Engineer: A tryptophan sits on a strand of Ypar14, a super integron cassette protein from Gammaproteobacteria, in the site this antibody Fv faces.

The target sequence is: MLVWDETDVLAVLEVLPEVERDGIWHQYVAEKDGIQLKVTIYQYDGDVRFELTNLGNNHSLFTMQLIDCEGVHRTFENDNEYLDFAPSKCFGSRYDGEQSIPFGIRVRVNPSINISVYG

The starting design is: VH: QVQLQQSGPRLVRPSQTLSLTCAISGDSVSNEDAAWSWIRQSPSRGLEWLGRTHFFFGWRNYYAVSVKSRITVNPDTSRNQFTLQLNSVTPEDTALYYCAREPSYKTKKRSPAYWGQGTLVTVSS VL: QSALTQPASVSGSPGQSITISCTGTSSEVENLIAVSWYQQHPDKAPKVLLYDVDERASGVSSRFSGSKSGNTASLTISGLQAEDQADYHCSSLDGKGLQVFGGGTKLTVL

Folding the sequences together gives this model.
């Protein structure tokens, strides 16, 4: 089960989620400057899906899924608030295909929507 | 309408591999909103979930701890089916085996489970 | 042992109501999640009655209803009929999102 505090996500994304009855998924949809960021947290199996869409033409810009994400927490850097999603096993090693390469996803909405990879 | 049709041998010798196939119509095995599982039923253990395969940004397989060392569930997109392989069987693996599409929980559109017709597999010498 | 406990058998007379319970038995099933109920007649595959706790599958009589409180889910069958005689199974997700089943309940209509 993913370790997180819903208030941290609310504070950074500044939107209320749509929540499945038993809490299986929490879906946050933030929109800013013609961009939609959708973050879906599947708290029981640790999947977290990220989707960016251009609202002007409804084209997908980016899709990523963390697998076995251990948690998410709110961080502050250079006067910006972020959500740091803990490193997960998204892929095997590029060299042997057996070992995962751990990395995390960081998102913010202010001053603008941004997604980045950290490790 | 989603339909699941099972096939495979009904008699397997101890220490061999049990293999069953589930053919899907009315849906795709690679449907990201669906998970495809095997479940078995015996008088001593009732219904026992064995494992699942699911396509979501790659193929993902999950197995029950009780069989994790012996089980493989494999999708076949070209034939729109999925298979069960259970290695090193013993008479305790004698059961009625079902394939299923699991109830949908991960999307806003909820759906019930769909079950195959069942295959009685006997493991004996 | 099943991760979910059901009574082994229940019985009722035609026209009566009965309730079958389904209770989590381990720390990994402390809360029932996405509960489904299945009816199984002899030599048949399980048929979905209810999913998502209380949603009836297509074609299922309103005599079947479901509820959940804490770690216990309930299937209620009102107006019992002879054809309701069957085995009944519950399922839930565990704390890792994997499916678990109850031990099953044999309903006898007297």
């Amino acid at each position: 089960m993913l370790v997180w505090d819903e208030t941290d996500v609310l504070a950074v994304l500044e939107v209320l989620p749509e929540v499945e009855r038993d809490g299986i998924w929490h879906q946050y949809v933030a929109e800013k400057d013609g961009i939609q960021l959708k973050v879906t947290i599947y708290q029981y199996d640790g999947d977290v899906r990220f989707e960016l869409t251009n609202l002007g033409n409804n084209h997908s810009l980016f899709t990523m899924q963390l697998i076995d994400c251990e948690g998410v927490h709110r961080t502050f850097e250079n006067d910006n608030e972020y959500l740091d999603f803990a490193p997960s096993k998204c892929f095997g090693s590029r060299y042997d295909g057996e070992q995962s390469i751990p990395f995390g996803i960081r998102v913010r909405v202010n001053p603008s929507i941004n997604i980045s990879v950290y490790g | 309408q989603v339909q699941l049709q099972q096939s495979g041998p009904r008699l397997v010798r101890p220490s061999q591999t049990l293999s069953l196939t589930c053919a899907i119509s009315g849906d795709s095995v690679s449907n990201e909103d669906a998970a495809w599982s095997w479940i078995r039923q015996s008088p001593s253990r009732g219904l026992e979930w064995l494992g699942r395969t699911h396509f979501f940004f790659g193929w993902r397989n999950y197995y029950a701890v009780s069989v994790k060392s012996r089980i493989t569930v494999n999708p076949d997109t070209s034939r729109n089916q999925f298979t069960l392989q259970l290695n090193s069987v013993t008479p305790e693996d004698t059961a009625l085996y079902y394939c299923a599409r699991e109830p949908s929980y991960k999307t806003k559109k909820r759906s019930p489970a769909y079950w195959g017709q069942g295959t009685l597999v006997t493991v004996s010498s | 042992q099943s991760a979910l406990t059901q009574p082994a058998s229940v019985s009722g007379s035609p026209g009566q109501s009965i309730t079958i319970s389904c209770t989590g038995t381990s720390s990994e099933v402390e809360n029932l999640i996405a509960v489904s109920w299945y009816q199984q007649h002899p030599d048949k595959a399980p048929k979905v009655l209810l999913y998502d706790v209380d949603e009836r599958a297509s074609g299922v009589s309103s005599r079947f209803s479901g509820s959940k409180s804490g770690n216990t889910a309930s299937l209620t069958i009102s107006g019992l009929q002879a054809e309701d005689q069957a085995d009944y199974h519950c399922s839930s997700l565990d704390g890792k999102g994997l499916q678990v089943f109850g031990g099953g309940t044999k309903l006898t209509v007297l």

Analyst: Every structure and binding verdict here is computed, not measured. Numbering is sequential along each chain. I mark antibody residues as heavy-chain or light-chain, and unmarked ones belong to the target. Each round is compared with the working design, the best so far.

Engineer: How does heavy-chain F56L + light-chain K96I fare?

Analyst: The CDR-H2 phenylalanine rests against Arg49 and Gln65, while the CDR-L3 lysine grazes Tyr44 and Asp45. The pair ranks about level and is not kept. Leucine retains Gln65, which may be enough here.

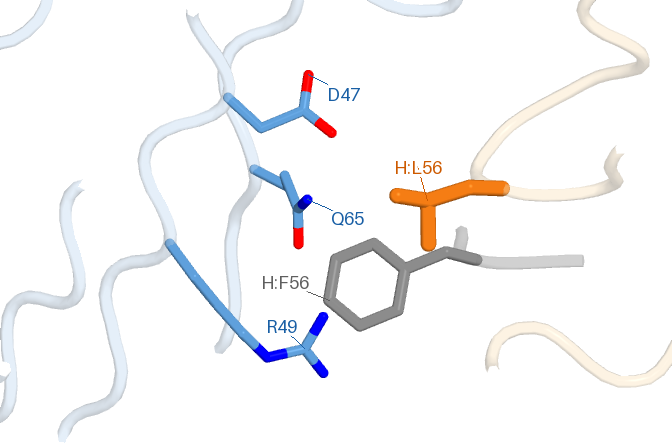
Heavy-chain F56L, with the old side chain gray, the new one orange, and target Asp47, Arg49 and Gln65 blue. Throughout, dashed lines are the polar contacts of just the one model drawn; only those that persist from model to model count as bonds in the text.

Engineer: What about light-chain I33L+V53A?

Analyst: The CDR-L1 isoleucine contacts Ile24 and Tyr44, and the CDR-L2 valine brushes Arg21 and Asp22. This variant scores far above the start and becomes the working design. Leucine keeps Tyr44, and alanine makes no lasting contact. Light-chain Asp52 now lies against Arg21 and away from Asp22, while heavy-chain Phe56 reaches Tyr42. Better overall seating may explain it, but neither edit can take sole credit.

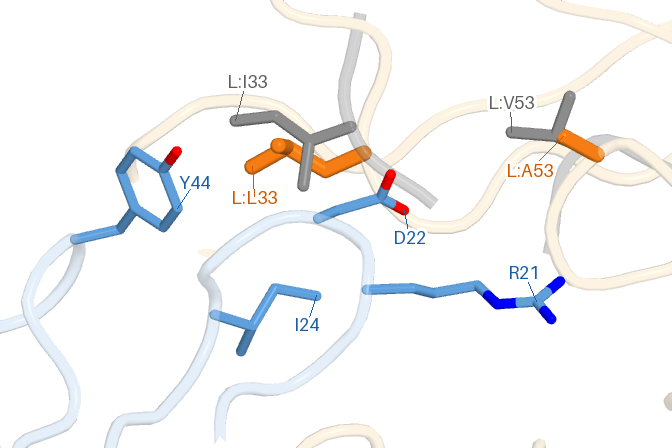
Light-chain I33L+V53A with target Arg21, Asp22, Ile24 and Tyr44.

Engineer: And heavy-chain K106Y?

Analyst: This CDR-H3 lysine forms salt bridges with Asp45 and Asp47, and meets Tyr42 through packing and a backbone hydrogen bond. The edit is predicted to weaken binding, so lysine stays. Tyrosine preserves the Tyr42 contacts and hydrogen-bonds to Asp45, which apparently does not repay the lost charge in this background.

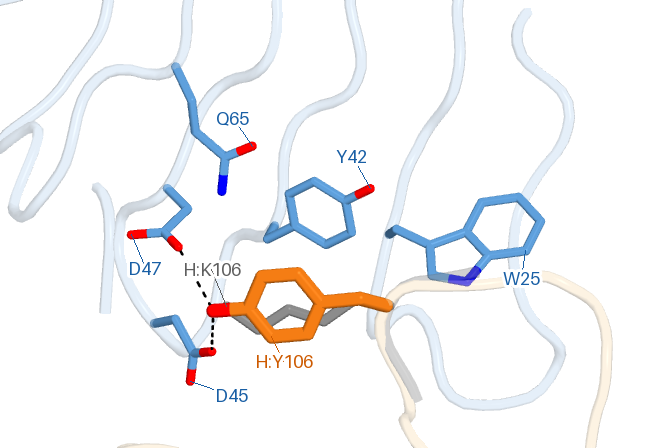
Heavy-chain K106Y with target Trp25, Tyr42, Asp45, Asp47 and Gln65.

Engineer: What happens with heavy-chain T107F+K108S?

Analyst: In CDR-H3, the threonine skims Trp25. The lysine lies along Trp25, pairs with Glu18 and hydrogen-bonds to Gln27. The variant ranks far lower and is dropped. Phenylalanine touches those same residues, but serine holds nothing, and heavy-chain Glu32 loses its salt bridge to Arg49. Added packing probably cannot replace the charge pairs.

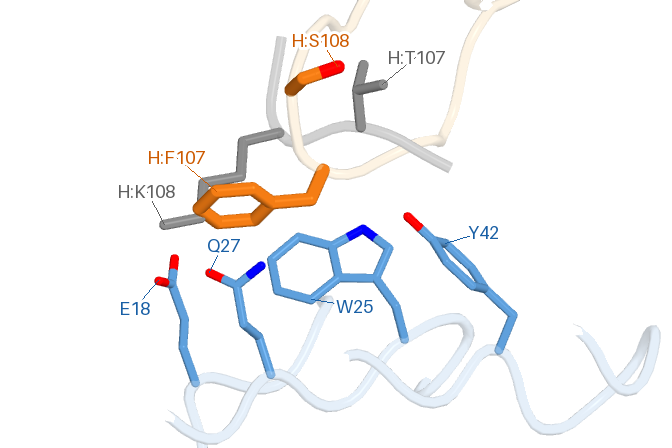
Heavy-chain T107F+K108S with target Glu18, Trp25, Gln27 and Tyr42.

Engineer: How about light-chain A34Y?

Analyst: This CDR-L1 alanine has a backbone hydrogen bond to Asp22. Tyrosine scores below it and is set aside. The bond survives and the ring reaches Ile24, but heavy-chain contacts with Tyr42, Arg49 and Gln65 are lost, suggesting that the bulk shifts the antibody.

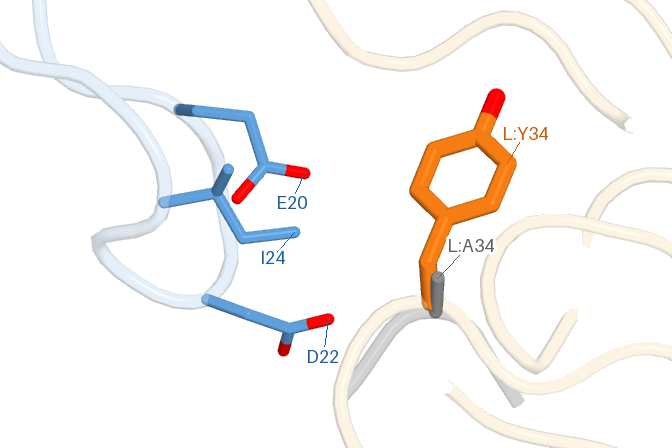
Light-chain A34Y with target Glu20, Asp22 and Ile24.

Engineer: What does light-chain G97M do?

Analyst: The CDR-L3 glycine has no stable contact. The edit is predicted to strengthen binding and joins the working design. Methionine settles against Ile24, Tyr44 and Asp45, and heavy-chain Tyr62 gains a hydrogen bond to Asp45. The flexible, nonpolar side chain likely covers surface that glycine leaves bare.

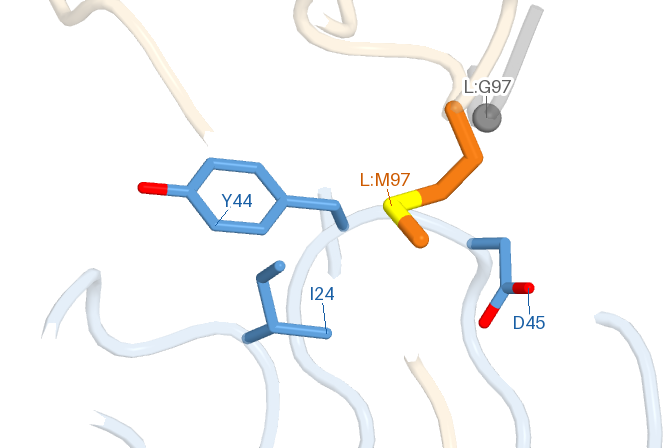
Light-chain G97M with target Ile24, Tyr44 and Asp45.

Engineer: And heavy-chain W59V + light-chain Q99E?

Analyst: The CDR-H2 tryptophan only grazes Phe91, and the CDR-L3 glutamine has no regular partner. The ranking hardly moves, and neither edit is kept. Neither replacement engages the target, so these positions look peripheral.

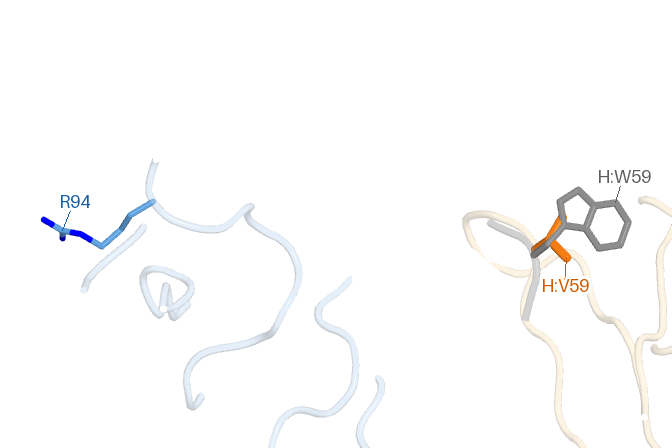
Heavy-chain W59V with target Arg94.

Engineer: Where does heavy-chain F57S + light-chain L33I land?

Analyst: The CDR-H2 phenylalanine covers Thr63, Met64 and Gln65, and the leucine now touches Asp22 and Tyr44. The pair scores about even with the working design, which stands. Serine keeps Gln65 and hydrogen-bonds to Arg49, while isoleucine adds Ile24. These gains may offset the missing ring.

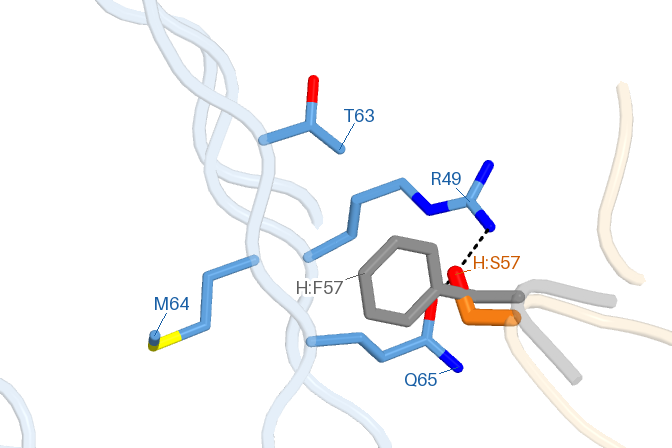
Heavy-chain F57S with target Arg49, Thr63, Met64 and Gln65.

Engineer: What about heavy-chain R110N?

Analyst: This CDR-H3 arginine forms a salt bridge with Glu20. Predicted binding is essentially unchanged, and arginine remains. Asparagine loses the contact, so that bridge seems to bring little net benefit.

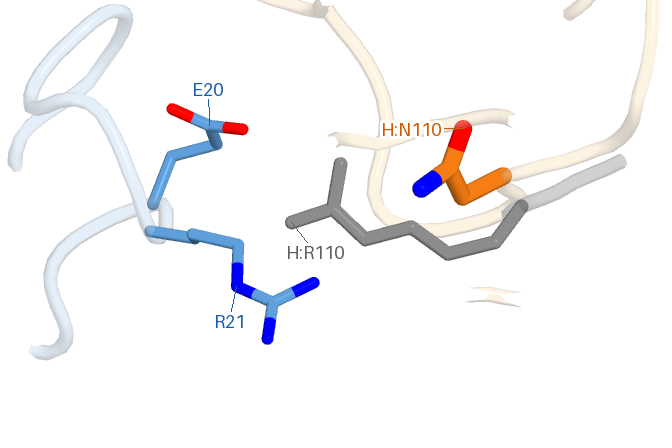
Heavy-chain R110N with target Glu20 and Arg21.

Engineer: And heavy-chain R110K + light-chain A34S?

Analyst: The arginine pairs with Glu20, and the alanine has its backbone bond to Asp22. This round ranks higher, and both edits carry forward. Lysine keeps the salt bridge and also lies against Glu20, serine keeps the backbone bond, and heavy-chain Phe56 gains Asp47. A closer fit at Glu20 may help, though the edits' shares cannot be separated.

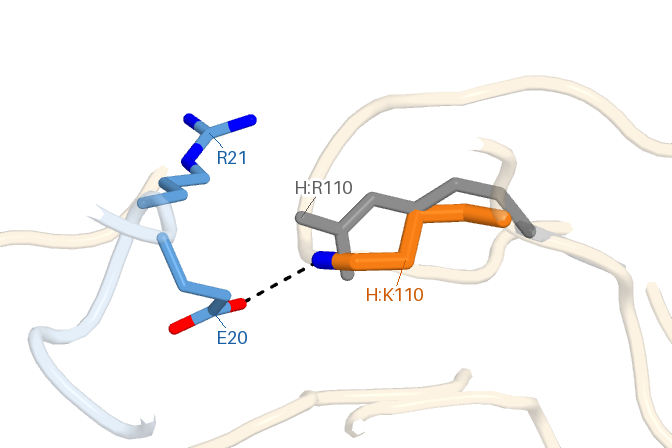
Heavy-chain R110K with target Glu20 and Arg21.

Engineer: How does heavy-chain F57Y+K106G compare?

Analyst: The phenylalanine spans Thr63 to Gln65, and the lysine engages Tyr42, Asp45 and Asp47. The result scores below the working design and is discarded. Tyrosine trades Met64 for Arg49, while glycine scarcely reaches Trp25 and Tyr42. Leaving the aspartates without that side chain is a plausible cause, though tyrosine could contribute.

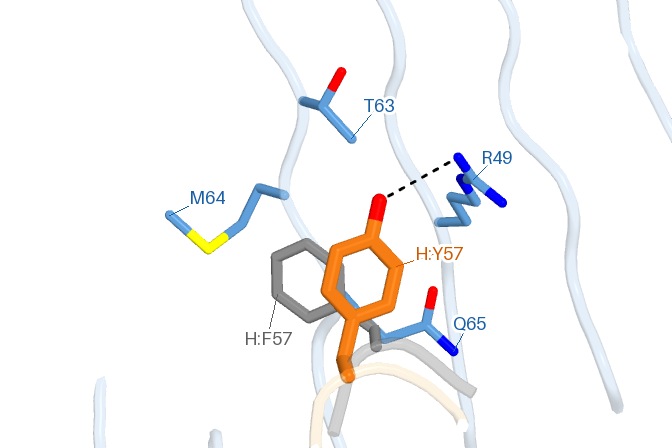
Heavy-chain F57Y with target Arg49, Thr63, Met64 and Gln65.

Engineer: What does heavy-chain W59V do alone?

Analyst: The tryptophan still just brushes Phe91. Valine ranks about the same and is not adopted. It makes no persistent contact, so the large ring appears dispensable.

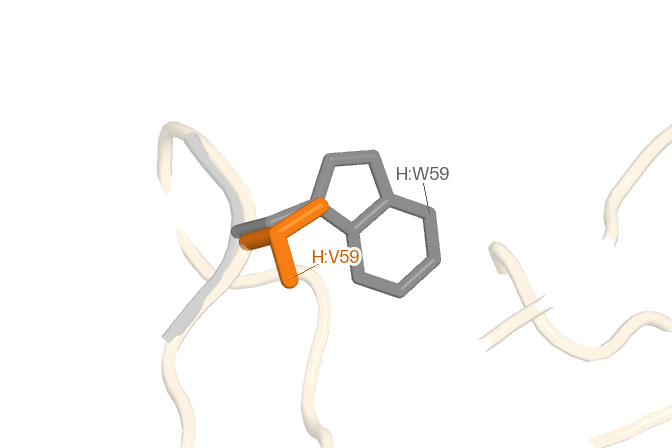
Heavy-chain W59V, with no target residue near enough to draw.

Engineer: What about heavy-chain E32Y + light-chain M97K?

Analyst: The CDR-H1 glutamate pairs with Arg49, and the methionine rests on Tyr44 and Asp45. The combination is predicted to weaken binding greatly and is rejected. Tyrosine finds no partner, the new lysine keeps only Tyr44, and heavy-chain Lys106 loses its bridge to Asp45. Lost charge pairing and lost packing may both matter.

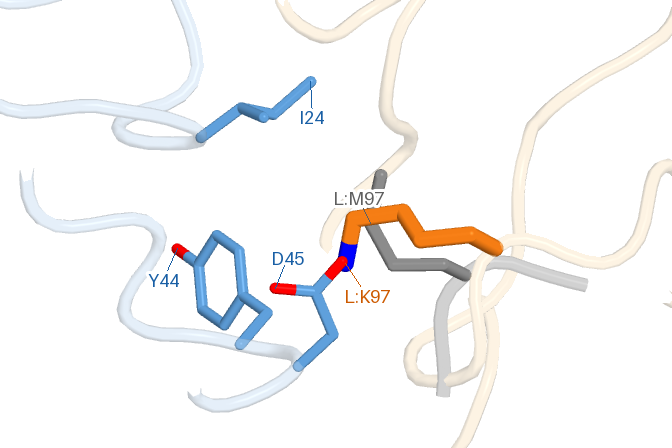
Light-chain M97K with target Ile24, Tyr44 and Asp45.

Engineer: And heavy-chain F57V+G58A?

Analyst: The phenylalanine lies along the Thr63 to Gln65 strand, and the neighboring glycine skims Phe91. The pair ranks lower, so both originals stay. Valine reaches only Thr63, and alanine holds nothing. Heavy-chain Phe56 loses Tyr42 and Asp47, and heavy-chain Glu32 loses Arg49, perhaps because CDR-H2 changes shape.

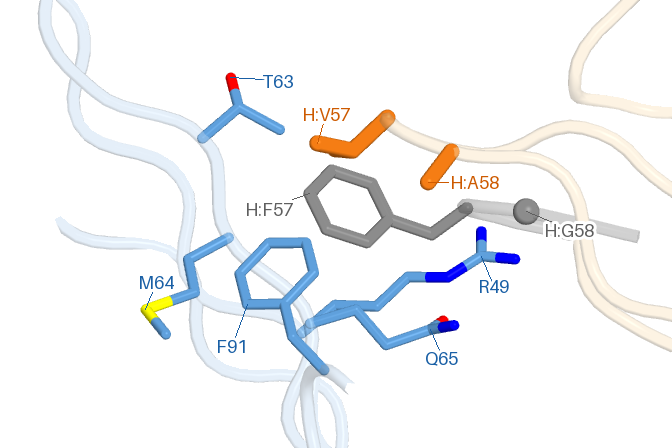
Heavy-chain F57V+G58A with target Arg49, Thr63, Met64, Gln65 and Phe91.

Engineer: How does heavy-chain Y105F + light-chain L32K fare?

Analyst: The CDR-H3 tyrosine makes a backbone hydrogen bond to Trp25, and the CDR-L1 leucine grazes Asp22. The variant scores below the working design and goes no further. Phenylalanine only brushes Ile24 and Trp25, and lysine forms no salt bridge with Asp22. A small loop shift may cost the backbone bond.

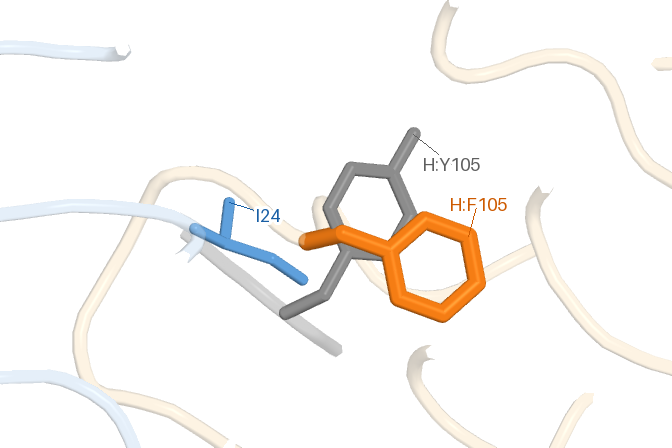
Heavy-chain Y105F with target Ile24.

Engineer: And heavy-chain Y105S + light-chain L32Y?

Analyst: The starting contacts are the same, the Trp25 bond and a light touch on Asp22. This pair also ranks lower and is left out. Both replacements barely reach the target. Again the Trp25 bond disappears and heavy-chain Phe56 loses Asp47, a possible shared cause, although neither round isolates one position.

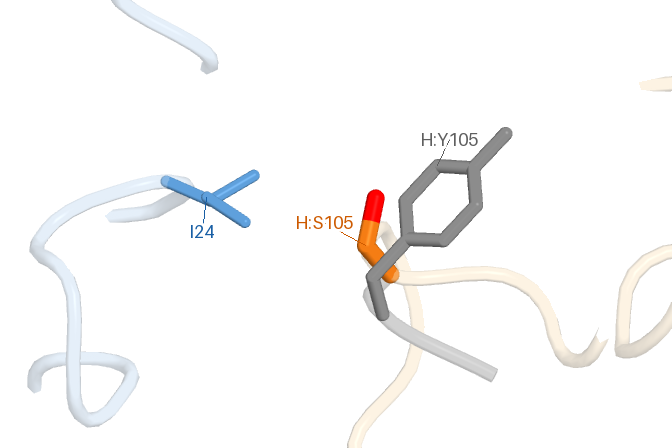
Heavy-chain Y105S with target Ile24.

Engineer: What about heavy-chain K106Y + light-chain E28D?

Analyst: The lysine contacts Tyr42 and bridges to Asp45 and Asp47, while the CDR-L1 glutamate has no firm contact. The variant scores about level, leaving the working design unchanged. Tyrosine lies against Ile24, Tyr42 and Asp45, with a hydrogen bond to Asp45 and a backbone bond to Trp25. The new aspartate stays unengaged. Tyrosine's broader contacts may offset the lost charge this time, but both the background and the companion edit differ from its earlier round.

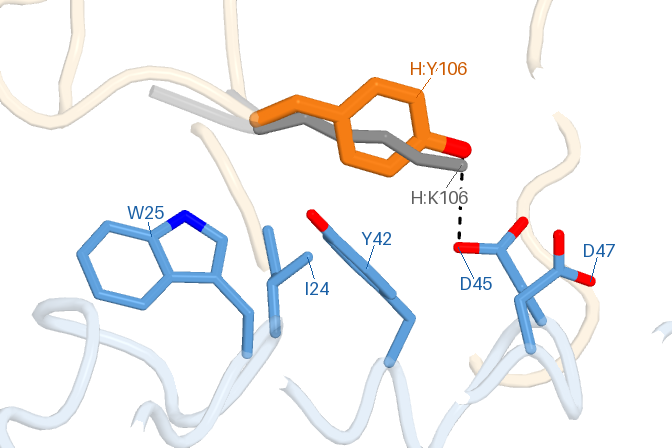
Heavy-chain K106Y with target Ile24, Trp25, Tyr42, Asp45 and Asp47.

Engineer: Which design is best overall?

Analyst: The one with heavy-chain R110K and light-chain I33L+A34S+V53A+G97M. It ranks far higher than the start, and its interface is confidently predicted.

Its sequence is: VH: QVQLQQSGPRLVRPSQTLSLTCAISGDSVSNEDAAWSWIRQSPSRGLEWLGRTHFFFGWRNYYAVSVKSRITVNPDTSRNQFTLQLNSVTPEDTALYYCAREPSYKTKKKSPAYWGQGTLVTVSS VL: QSALTQPASVSGSPGQSITISCTGTSSEVENLLSVSWYQQHPDKAPKVLLYDADERASGVSSRFSGSKSGNTASLTISGLQAEDQADYHCSSLDGKMLQVFGGGTKLTVL

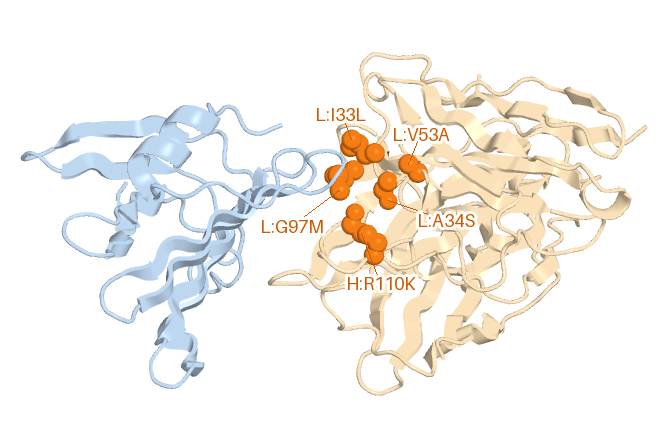
The whole final complex, with the target pale blue, the antibody pale orange, and side chains that differ from the start as orange spheres.

Engineer: What does this target want from a binder?

Analyst: The predictions favor complementary charges across a largely acidic site. Heavy-chain Lys106 meets Asp45 and Asp47, heavy-chain Lys108 meets Glu18 beside Trp25, and heavy-chain Lys110 meets Glu20, though arginine's bridge there is dispensable. Heavy-chain Glu32 answers Arg49. Heavy-chain Arg60 and light-chain Asp54 and Lys68 also form salt bridges, but no round tests them.

They also favor nonpolar side chains around Tyr44, as in light-chain Leu33 and Met97, and a small residue at light-chain position 34. Heavy-chain Tyr105 supplies the backbone bond to Trp25. Heavy-chain Phe56 and Phe57 cover the Gln65 region, although leucine and serine, respectively, are tolerated in paired edits.

They disfavor bulk at light-chain position 34 and variants that strip the charge from heavy-chain positions 32, 106 or 108 without enough compensating contact. They also disfavor local gains that disturb contacts elsewhere, so each edit is best judged across the whole interface.